User: The target is a PUA domain-containing protein from the Methanomada group.

Target sequence: MKIKKRYYLKKKKLKEVQEKLGDYAELIKPKSKVEIIETDLPDILLVDGEPLVMMLDDEPLPTVKGALKMDIKSSYVVVDMGAVKFVAKGADVMSPGIVDADPSIEEGNLVVIVEESHKKPLAVGRSLISGTEMIENREGKAVKSLHYIGDDIWNLEI

Starting nanobody, numbered sequentially: QVQLQESGGGSVQAGGSLKLSCAASGRTDDIITMGWFRQAPGQDREFVATILLEVYPDYADSVKGRFTISRDNAKNTGYLQMNSLKPEDTAVYYCAARSAYFRGGPGEMNYWGQGTQVTVSS

Here is the predicted structure of the unmutated complex.
């Protein structure tokens, strides 16, 4: 991962990001200093120096490190313990491995993938089906993995 | 099959430190969680700490801030660094592990070590 530029995010853009983050906007406190790192991969927002938000096609999503700092209340996909080691290595999520999902998820939404025991985040991805279909389907791919524990974003050094 | 062997137990004065190790052997690449439990005389076995993968530790409230769990998958070894030890930490400490294919409840462990004695004198 190569850093191209690093600068503070302007107030107008920061407000837009916070609105799109929804419940995840709590990662950015009122006095937080937010920088954007432009990379050869997704752009990363540093919240008080920590890489807590990633930007994909102008859509913000928490990184796995960002998701770890908060209670995940929406856009969650819960995988069974049998799926954990595959998801933690960057595998896409298949419907049979899903034990619960936020029913408000729509196809194309960004989602946080967590494990069922303690709801710890393993990855973030893009849904390929609705949250309702994730629970109902017995086969097929449900989430495209975009970022996971141990990838270049997780290992980003500032 | 996974076998777990604890080491590093012993006696220490209150306020001291010990580091426990748990060597795993067998089908270790299937392990997703390692943990430590303890049992004092006349007590039930109690949770001390777990670590999911190498990344997500969890602790009993009684040890938070004093104990640190870690895991080195390259060495197939888990560790429990115990600092600021108190007489009430005296117990047999058991290493435990959960494999990816275990069909018990989400927090249950399916492999256990034999235990190592930790004694903290006042």
């Amino acid at each position: 991962m190569k850093i191209k530029k690093r600068y503070y995010l302007k107030k107008k853009k920061l407000k837009e990001v916070q609105e799109k983050l929804g419940d995840y906007a709590e990662l950015i406190k009122p006095k937080s200093k937010v920088e954007i790192i432009e990379t050869d991969l997704p752009d990363i927002l540093l919240v008080d120096g920590e890489p807590l938000v990633m930007m994909l096609d102008d859509e913000p999503l928490p990184t796995v490190k960002g998701a770890l700092k908060m209670d995940i209340k929406s856009s969650y996909v819960v995988v069974d313990m049998g799926a954990v080691k595959f998801v933690a290595k960057g595998a896409d999520v298949m419907s049979p491995g899903i034990v619960d999902a936020d029913p408000s998820i729509e196809e194309g939404n960004l989602v946080v993938i967590v494990e069922e025991s303690h709801k710890k985040p393993l990855a973030v991805g893009r849904s390929l089906i609705s949250g309702t279909e994730m629970i109902e389907n017995r086969e097929g791919k449900a989430v495209k993995s975009l970022h996971y524990i141990g990838d270049d974003i997780w290992n980003l050094e500032i | 099959q996974v076998q777990l062997q604890e080491s590093g137990g012993g006696s220490v004065q209150a306020g001291g430190s010990l580091k426990l190790s748990c060597a795993a052997s067998g089908r270790t690449d299937d392990i997703i969680t390692m943990g430590w439990f303890r049992q004092a005389p006349g007590q039930d076995r109690e949770f001390v700490a777990t670590i999911l993968l190498e990344v997500y530790p969890d602790y009993a409230d009684s040890v938070k801030g004093r104990f640190t769990i870690s895991r080195d998958n390259a060495k197939n070894t888990g560790y429990l660094q115990m600092n600021s030890l108190k007489p009430e930490d005296t117990a047999v400490y058991y290493c435990a592990a959960r494999s990816a294919y275990f069909r018990g409840g989400p927090g249950e462990m399916n492999y256990w070590g034999q235990g190592t004695q930790v004694t903290v004198s006042s």

Advisor: The structures and binding outcomes here are all computational predictions, and none has been measured.

User: What do the binder mutations T33F and R98L do?

Advisor: Thr33 in CDR1 has no stable contact, while Arg98 in CDR3 lies against the target's Met81. The pair ranks better and becomes the running best. The pose shifts, with Phe33 meeting the target's Met81, Glu115 and His118, and Leu98 still beside Met81. The ring plausibly fills empty space, though either mutation could be responsible.

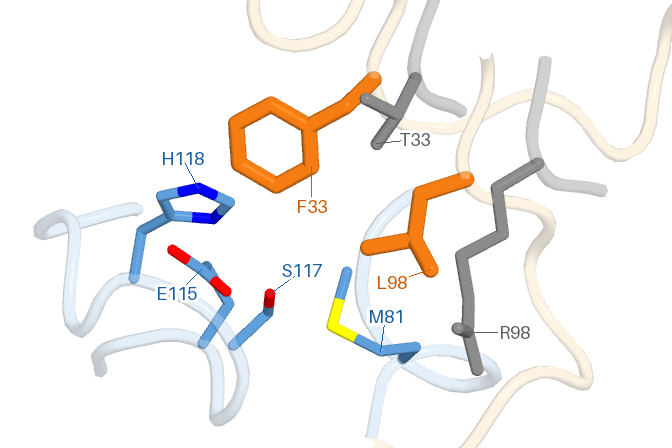
T33F and R98L near target Met81, Glu115, Ser117 and His118, with old side chains gray, new ones orange and target residues blue. Throughout, dashed lines are the polar contacts of just the one model drawn; the description keeps to bonds found in a majority of the models.

User: What about I32P with R103K?

Advisor: Ile32 in CDR1 touches the target's Met81 and Val84; Arg103 in CDR3 has no steady partner. The ranking holds level, so the running best stays. Pro32 keeps only Met81 and Lys103 remains free. Contacts gained elsewhere may offset the losses.

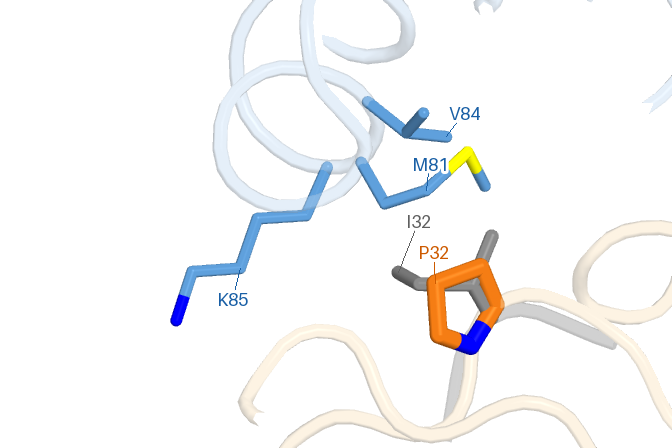
I32P beside target Met81, Val84 and Lys85.

User: And reversing the charge with R103E?

Advisor: This replaces the same unengaged arginine and ranks about the same, so it is not kept. Glu103 finds no partner either, suggesting that charge matters little here.

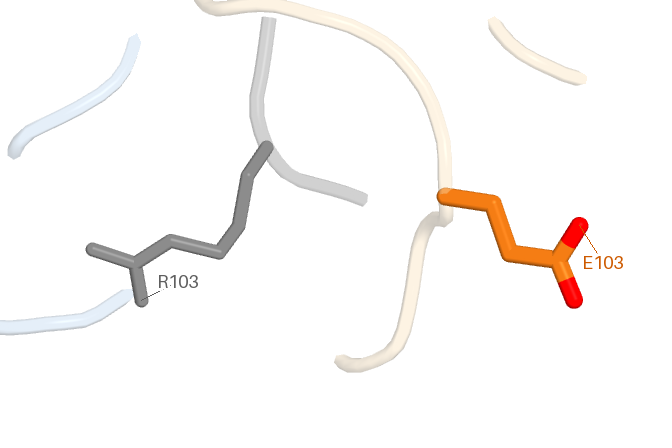
R103E, with the old binder overlaid on the new pose and no target residue close enough to draw.

User: How do A100N and R103H fare together?

Advisor: Ala100 in CDR3 grazes the target's Met81 and Gly82, and Arg103 is free. Predicted binding is essentially unchanged, and neither is adopted. Asn100 forms a backbone-to-backbone hydrogen bond with Gly82, and His103 bonds to the target's Glu116. Such bonds may only replace ones made with water.

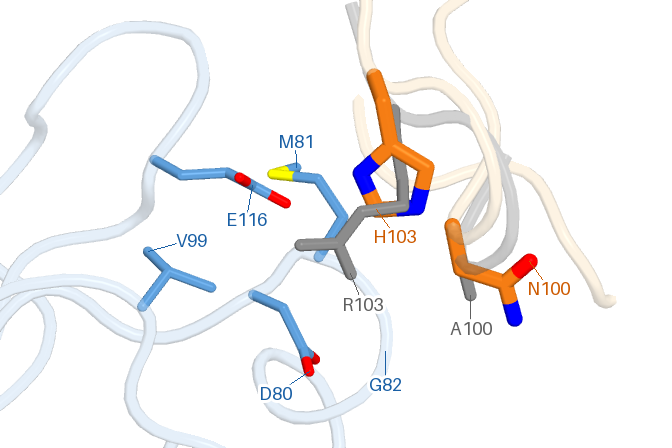
A100N and R103H near target Asp80, Met81, Gly82, Val99 and Glu116.

User: What happens with I32V and G107L?

Advisor: Ile32 rests on the target's Met81 and Val84, while Gly107 in CDR3 brushes its Ser117 and His118. This design ranks far worse and yields no reliable pose. Leucine may crowd the loop, but the two effects cannot be separated.

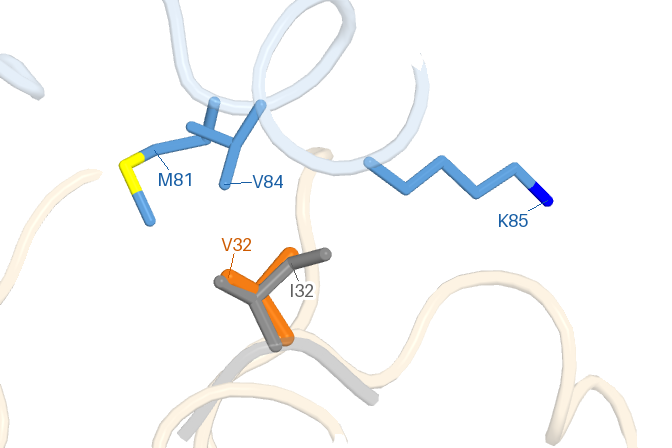
I32V with target Met81, Val84 and Lys85.

User: And F33N with Y56W?

Advisor: Phe33 contacts the target's Met81, Glu115 and His118; Tyr56 in CDR2 contacts its Leu68, Lys120 and Trp154. The pair underperforms badly in silico. The model cannot place the binder with confidence, perhaps because two aromatic anchors change at once.

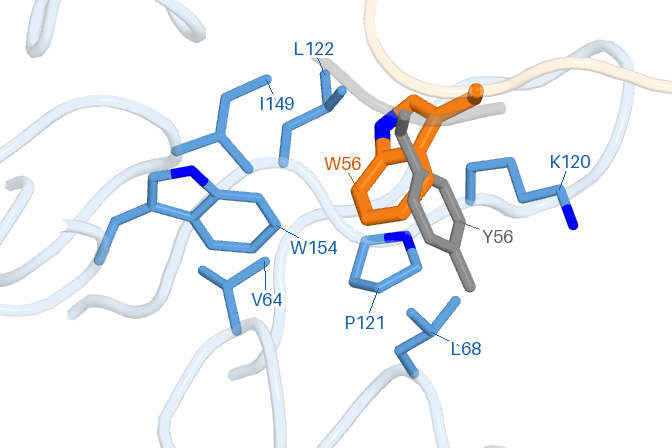
Y56W among target Val64, Leu68, Lys120, Pro121, Leu122, Ile149 and Trp154.

User: What does V55F do?

Advisor: Val55 in CDR2 leans on the target's Ile149. The mutant outperforms the running best in silico and replaces it. Phe55 spans the target's Ile149, Gly150 and Trp154, probably covering more of this hydrophobic patch. The binder's Tyr56 regains a hydrogen bond to the target's Pro121 backbone, while its Asp58 loses a salt bridge to Lys120.

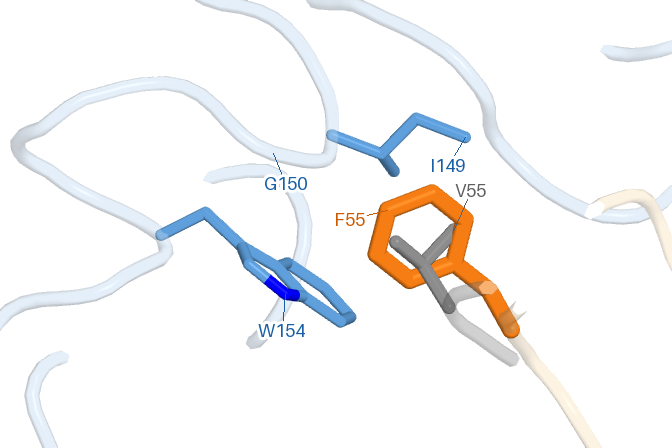
V55F beside target Ile149, Gly150 and Trp154.

User: How about G107Y?

Advisor: Gly107 lies just within reach of the target's Ser117 and His118. With tyrosine, the design is predicted to bind far worse. Tyr107 makes no lasting contact, and the binder's Phe33 loses the target's Glu115 and His118. The loop may need glycine's small size or flexibility.

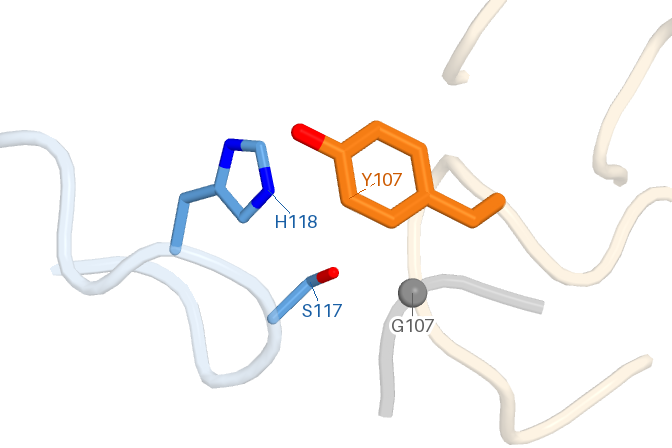
G107Y near target Ser117 and His118.

User: What comes of F55W with L98N?

Advisor: Phe55 covers the target's Ile149, Gly150 and Trp154, and Leu98 only skims its Met81 and Ser117. Together the mutations rank worse. Trp55 reaches no new partners, Asn98 has no stable contact, and the binder's Tyr56 loses Trp154. Extra bulk at 55 or lost hydrophobicity at 98 could explain it.

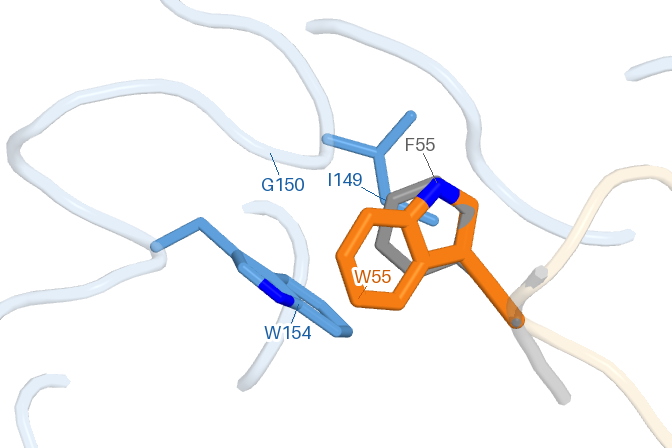
F55W against target Ile149, Gly150 and Trp154.

User: And A100L alone?

Advisor: Ala100 sits lightly against the target's Met81 and Gly82. Leucine ranks far worse, leaving no trustworthy pose. Since asparagine was tolerated in a pair, size alone is an unlikely explanation; a bulky nonpolar group may fit poorly.

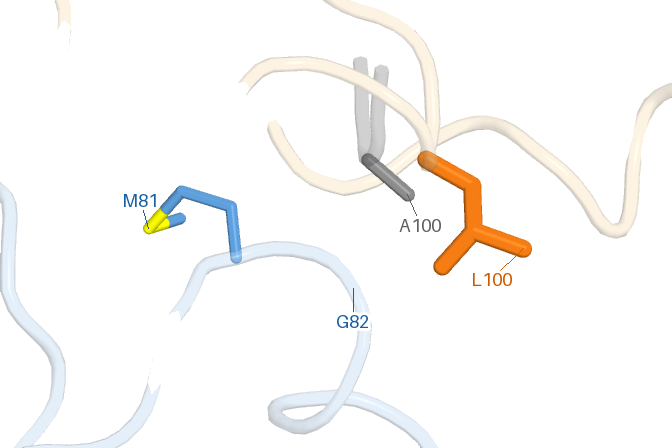
A100L next to target Met81 and Gly82.

User: What about F33I with A100M?

Advisor: Phe33 bridges the target's Met81, Glu115 and His118, while Ala100 grazes Met81 and Gly82. This combination underperforms in silico. Ile33 retains only Met81, Met100 reaches the target's Gly82 and Phe86, and the binder's Asp30 loses its salt bridge to Lys85. The new packing apparently fails to cover those losses.

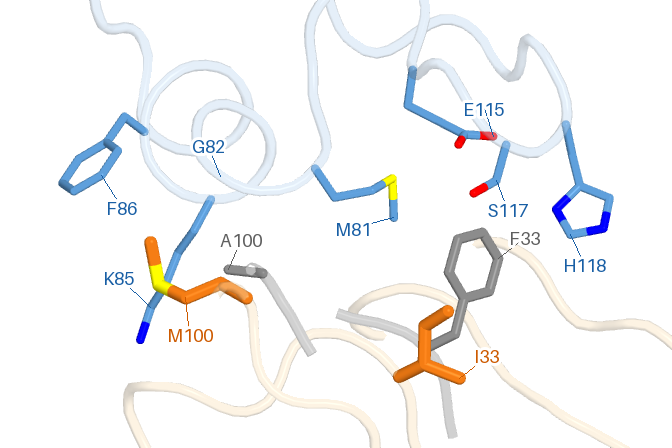
F33I and A100M amid target Met81, Gly82, Lys85, Phe86, Glu115, Ser117 and His118.

User: How do L98Y and G105S do?

Advisor: Leu98 makes glancing contact with the target's Met81 and Ser117; Gly105 in CDR3 has no steady partner. The design is predicted to bind far better and becomes the running best. Tyr98 settles against Met81, as do the binder's Ala100 and Pro106. Tighter enclosure of that methionine is a likely reason, although Ser105, itself without a partner, may help shape the loop.

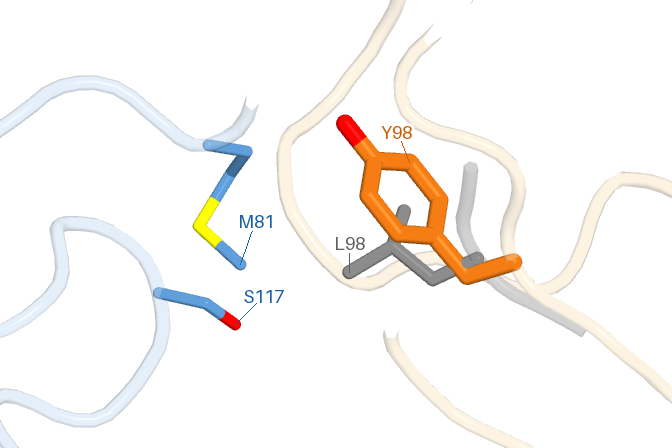
L98Y beside target Met81 and Ser117.

User: What do D29K and F33R do?

Advisor: Asp29 in CDR1 brushes the target's Lys85, and Phe33 now touches its Met81, Ser117 and His118. The pair ranks worse. Lys29 makes a backbone hydrogen bond to Lys85, while Arg33 forms a salt bridge with the target's Glu115 and hydrogen bonds to Ser117 and His118. However, Arg33 leaves Met81, and the binder's Pro106 loses its backbone bond to Ser117, which may outweigh the gains.

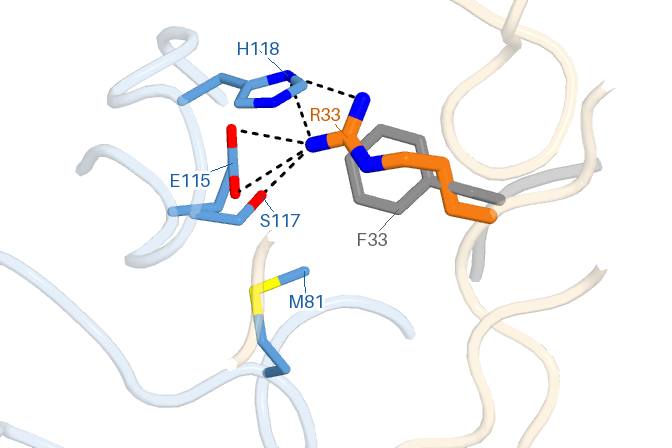
F33R with target Met81, Glu115, Ser117 and His118.

User: And F33Y with G107I?

Advisor: Phe33 has those same partners, and Gly107 just reaches the target's Ser117. Predicted binding is worse. Tyr33 hydrogen-bonds to the target's Glu115 and Ile107 presses on Ser117, but the binder's Pro106 slips off Met81. Either mutation might displace CDR3.

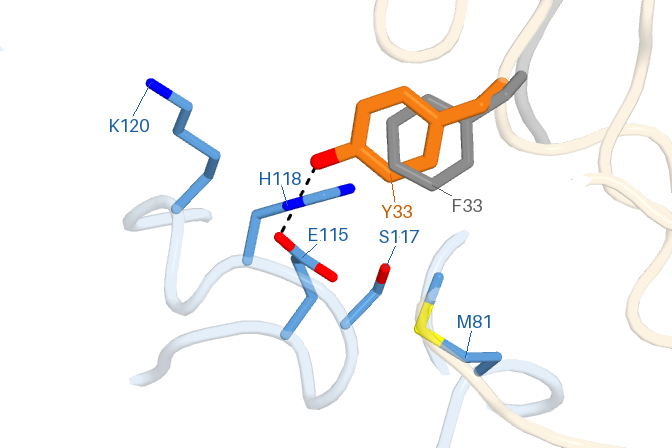
F33Y near target Met81, Glu115, Ser117, His118 and Lys120.

User: What if F33Y comes with Y98R?

Advisor: Both original rings rest on the target's Met81, with Phe33 also on Ser117 and His118. The result underperforms in silico. Tyr33 bonds to the target's Glu115 and His118, but Arg98 only grazes Ser117, and the binder's Ala100 and Pro106 leave Met81. This fits a role for Tyr98 in organizing that cluster, without isolating it.

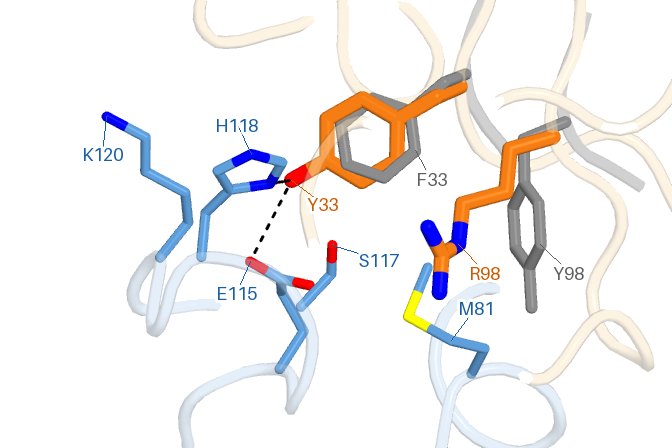
F33Y and Y98R near target Met81, Glu115, Ser117, His118 and Lys120.

User: How does Y56W fare by itself?

Advisor: Tyr56 nestles among the target's Leu68, Lys120, Pro121, Ile149 and Trp154, hydrogen-bonding to the Pro121 backbone. Tryptophan ranks worse. It keeps all these and adds the target's Val64, yet the binder's Pro106 loses Met81 and its bond to Ser117. The larger ring may tilt the binder away from those contacts.

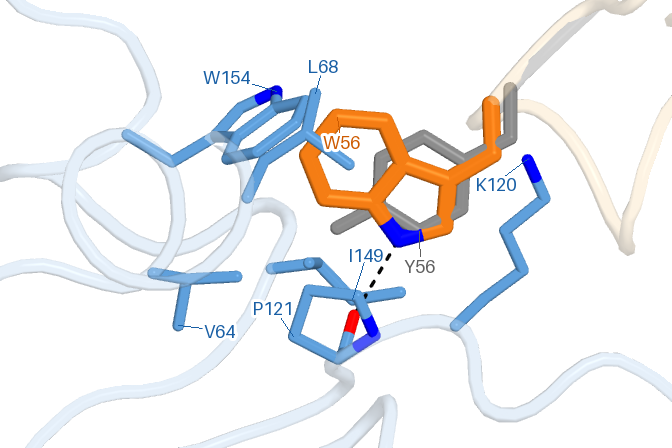
Y56W among target Val64, Leu68, Lys120, Pro121, Ile149 and Trp154.

User: And R103L?

Advisor: Arg103 still has no steady partner. The leucine version is predicted to bind worse. Leu103 is equally unengaged, so its own contacts offer no explanation, but the binder's Pro106 again loses the target's Met81 and Ser117. With lysine, glutamate and histidine tolerated earlier, the loop may prefer a polar residue here.

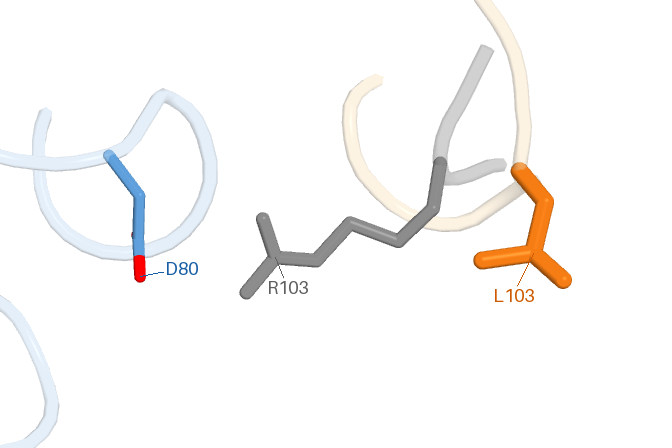
R103L near target Asp80.

User: Which design comes out on top?

Advisor: The one carrying T33F, V55F, R98Y and G105S relative to the start. It ranks far better than the starting nanobody, with a confidently predicted interface.

Final sequence: QVQLQESGGGSVQAGGSLKLSCAASGRTDDIIFMGWFRQAPGQDREFVATILLEFYPDYADSVKGRFTISRDNAKNTGYLQMNSLKPEDTAVYYCAAYSAYFRGSPGEMNYWGQGTQVTVSS

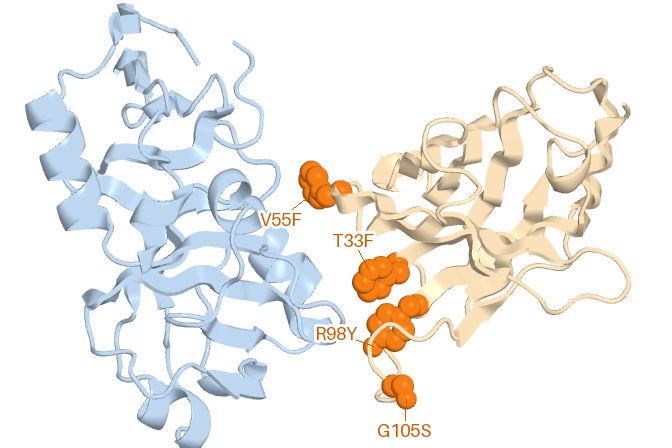
The final complex, with the target pale blue, the binder pale orange and side chains that differ from the start as orange spheres.

User: What does this target want from a binder?

Advisor: The predictions favor hydrophobic packing at two sites. The target's Met81 is enclosed by the binder's aromatic Phe33 and Tyr98, together with Ile32, Ala100 and Pro106. In CDR2, Phe55 covers the target's Ile149, Gly150 and Trp154, while Tyr56 fits beside Leu68 and bonds to the Pro121 backbone. The binder's Asp30 adds a salt bridge to the target's Lys85, and Pro106 a backbone hydrogen bond to its Ser117.

On the binder, they favor keeping glycine at 107, a modest side chain at 100 and a polar one at 103. They disfavor leucine at 100 and tryptophan at 56, and every design replacing Phe33 ranks worse, though always alongside another mutation. Above all, they argue against adding bulk or polar bonds at the expense of packing around the target's Met81.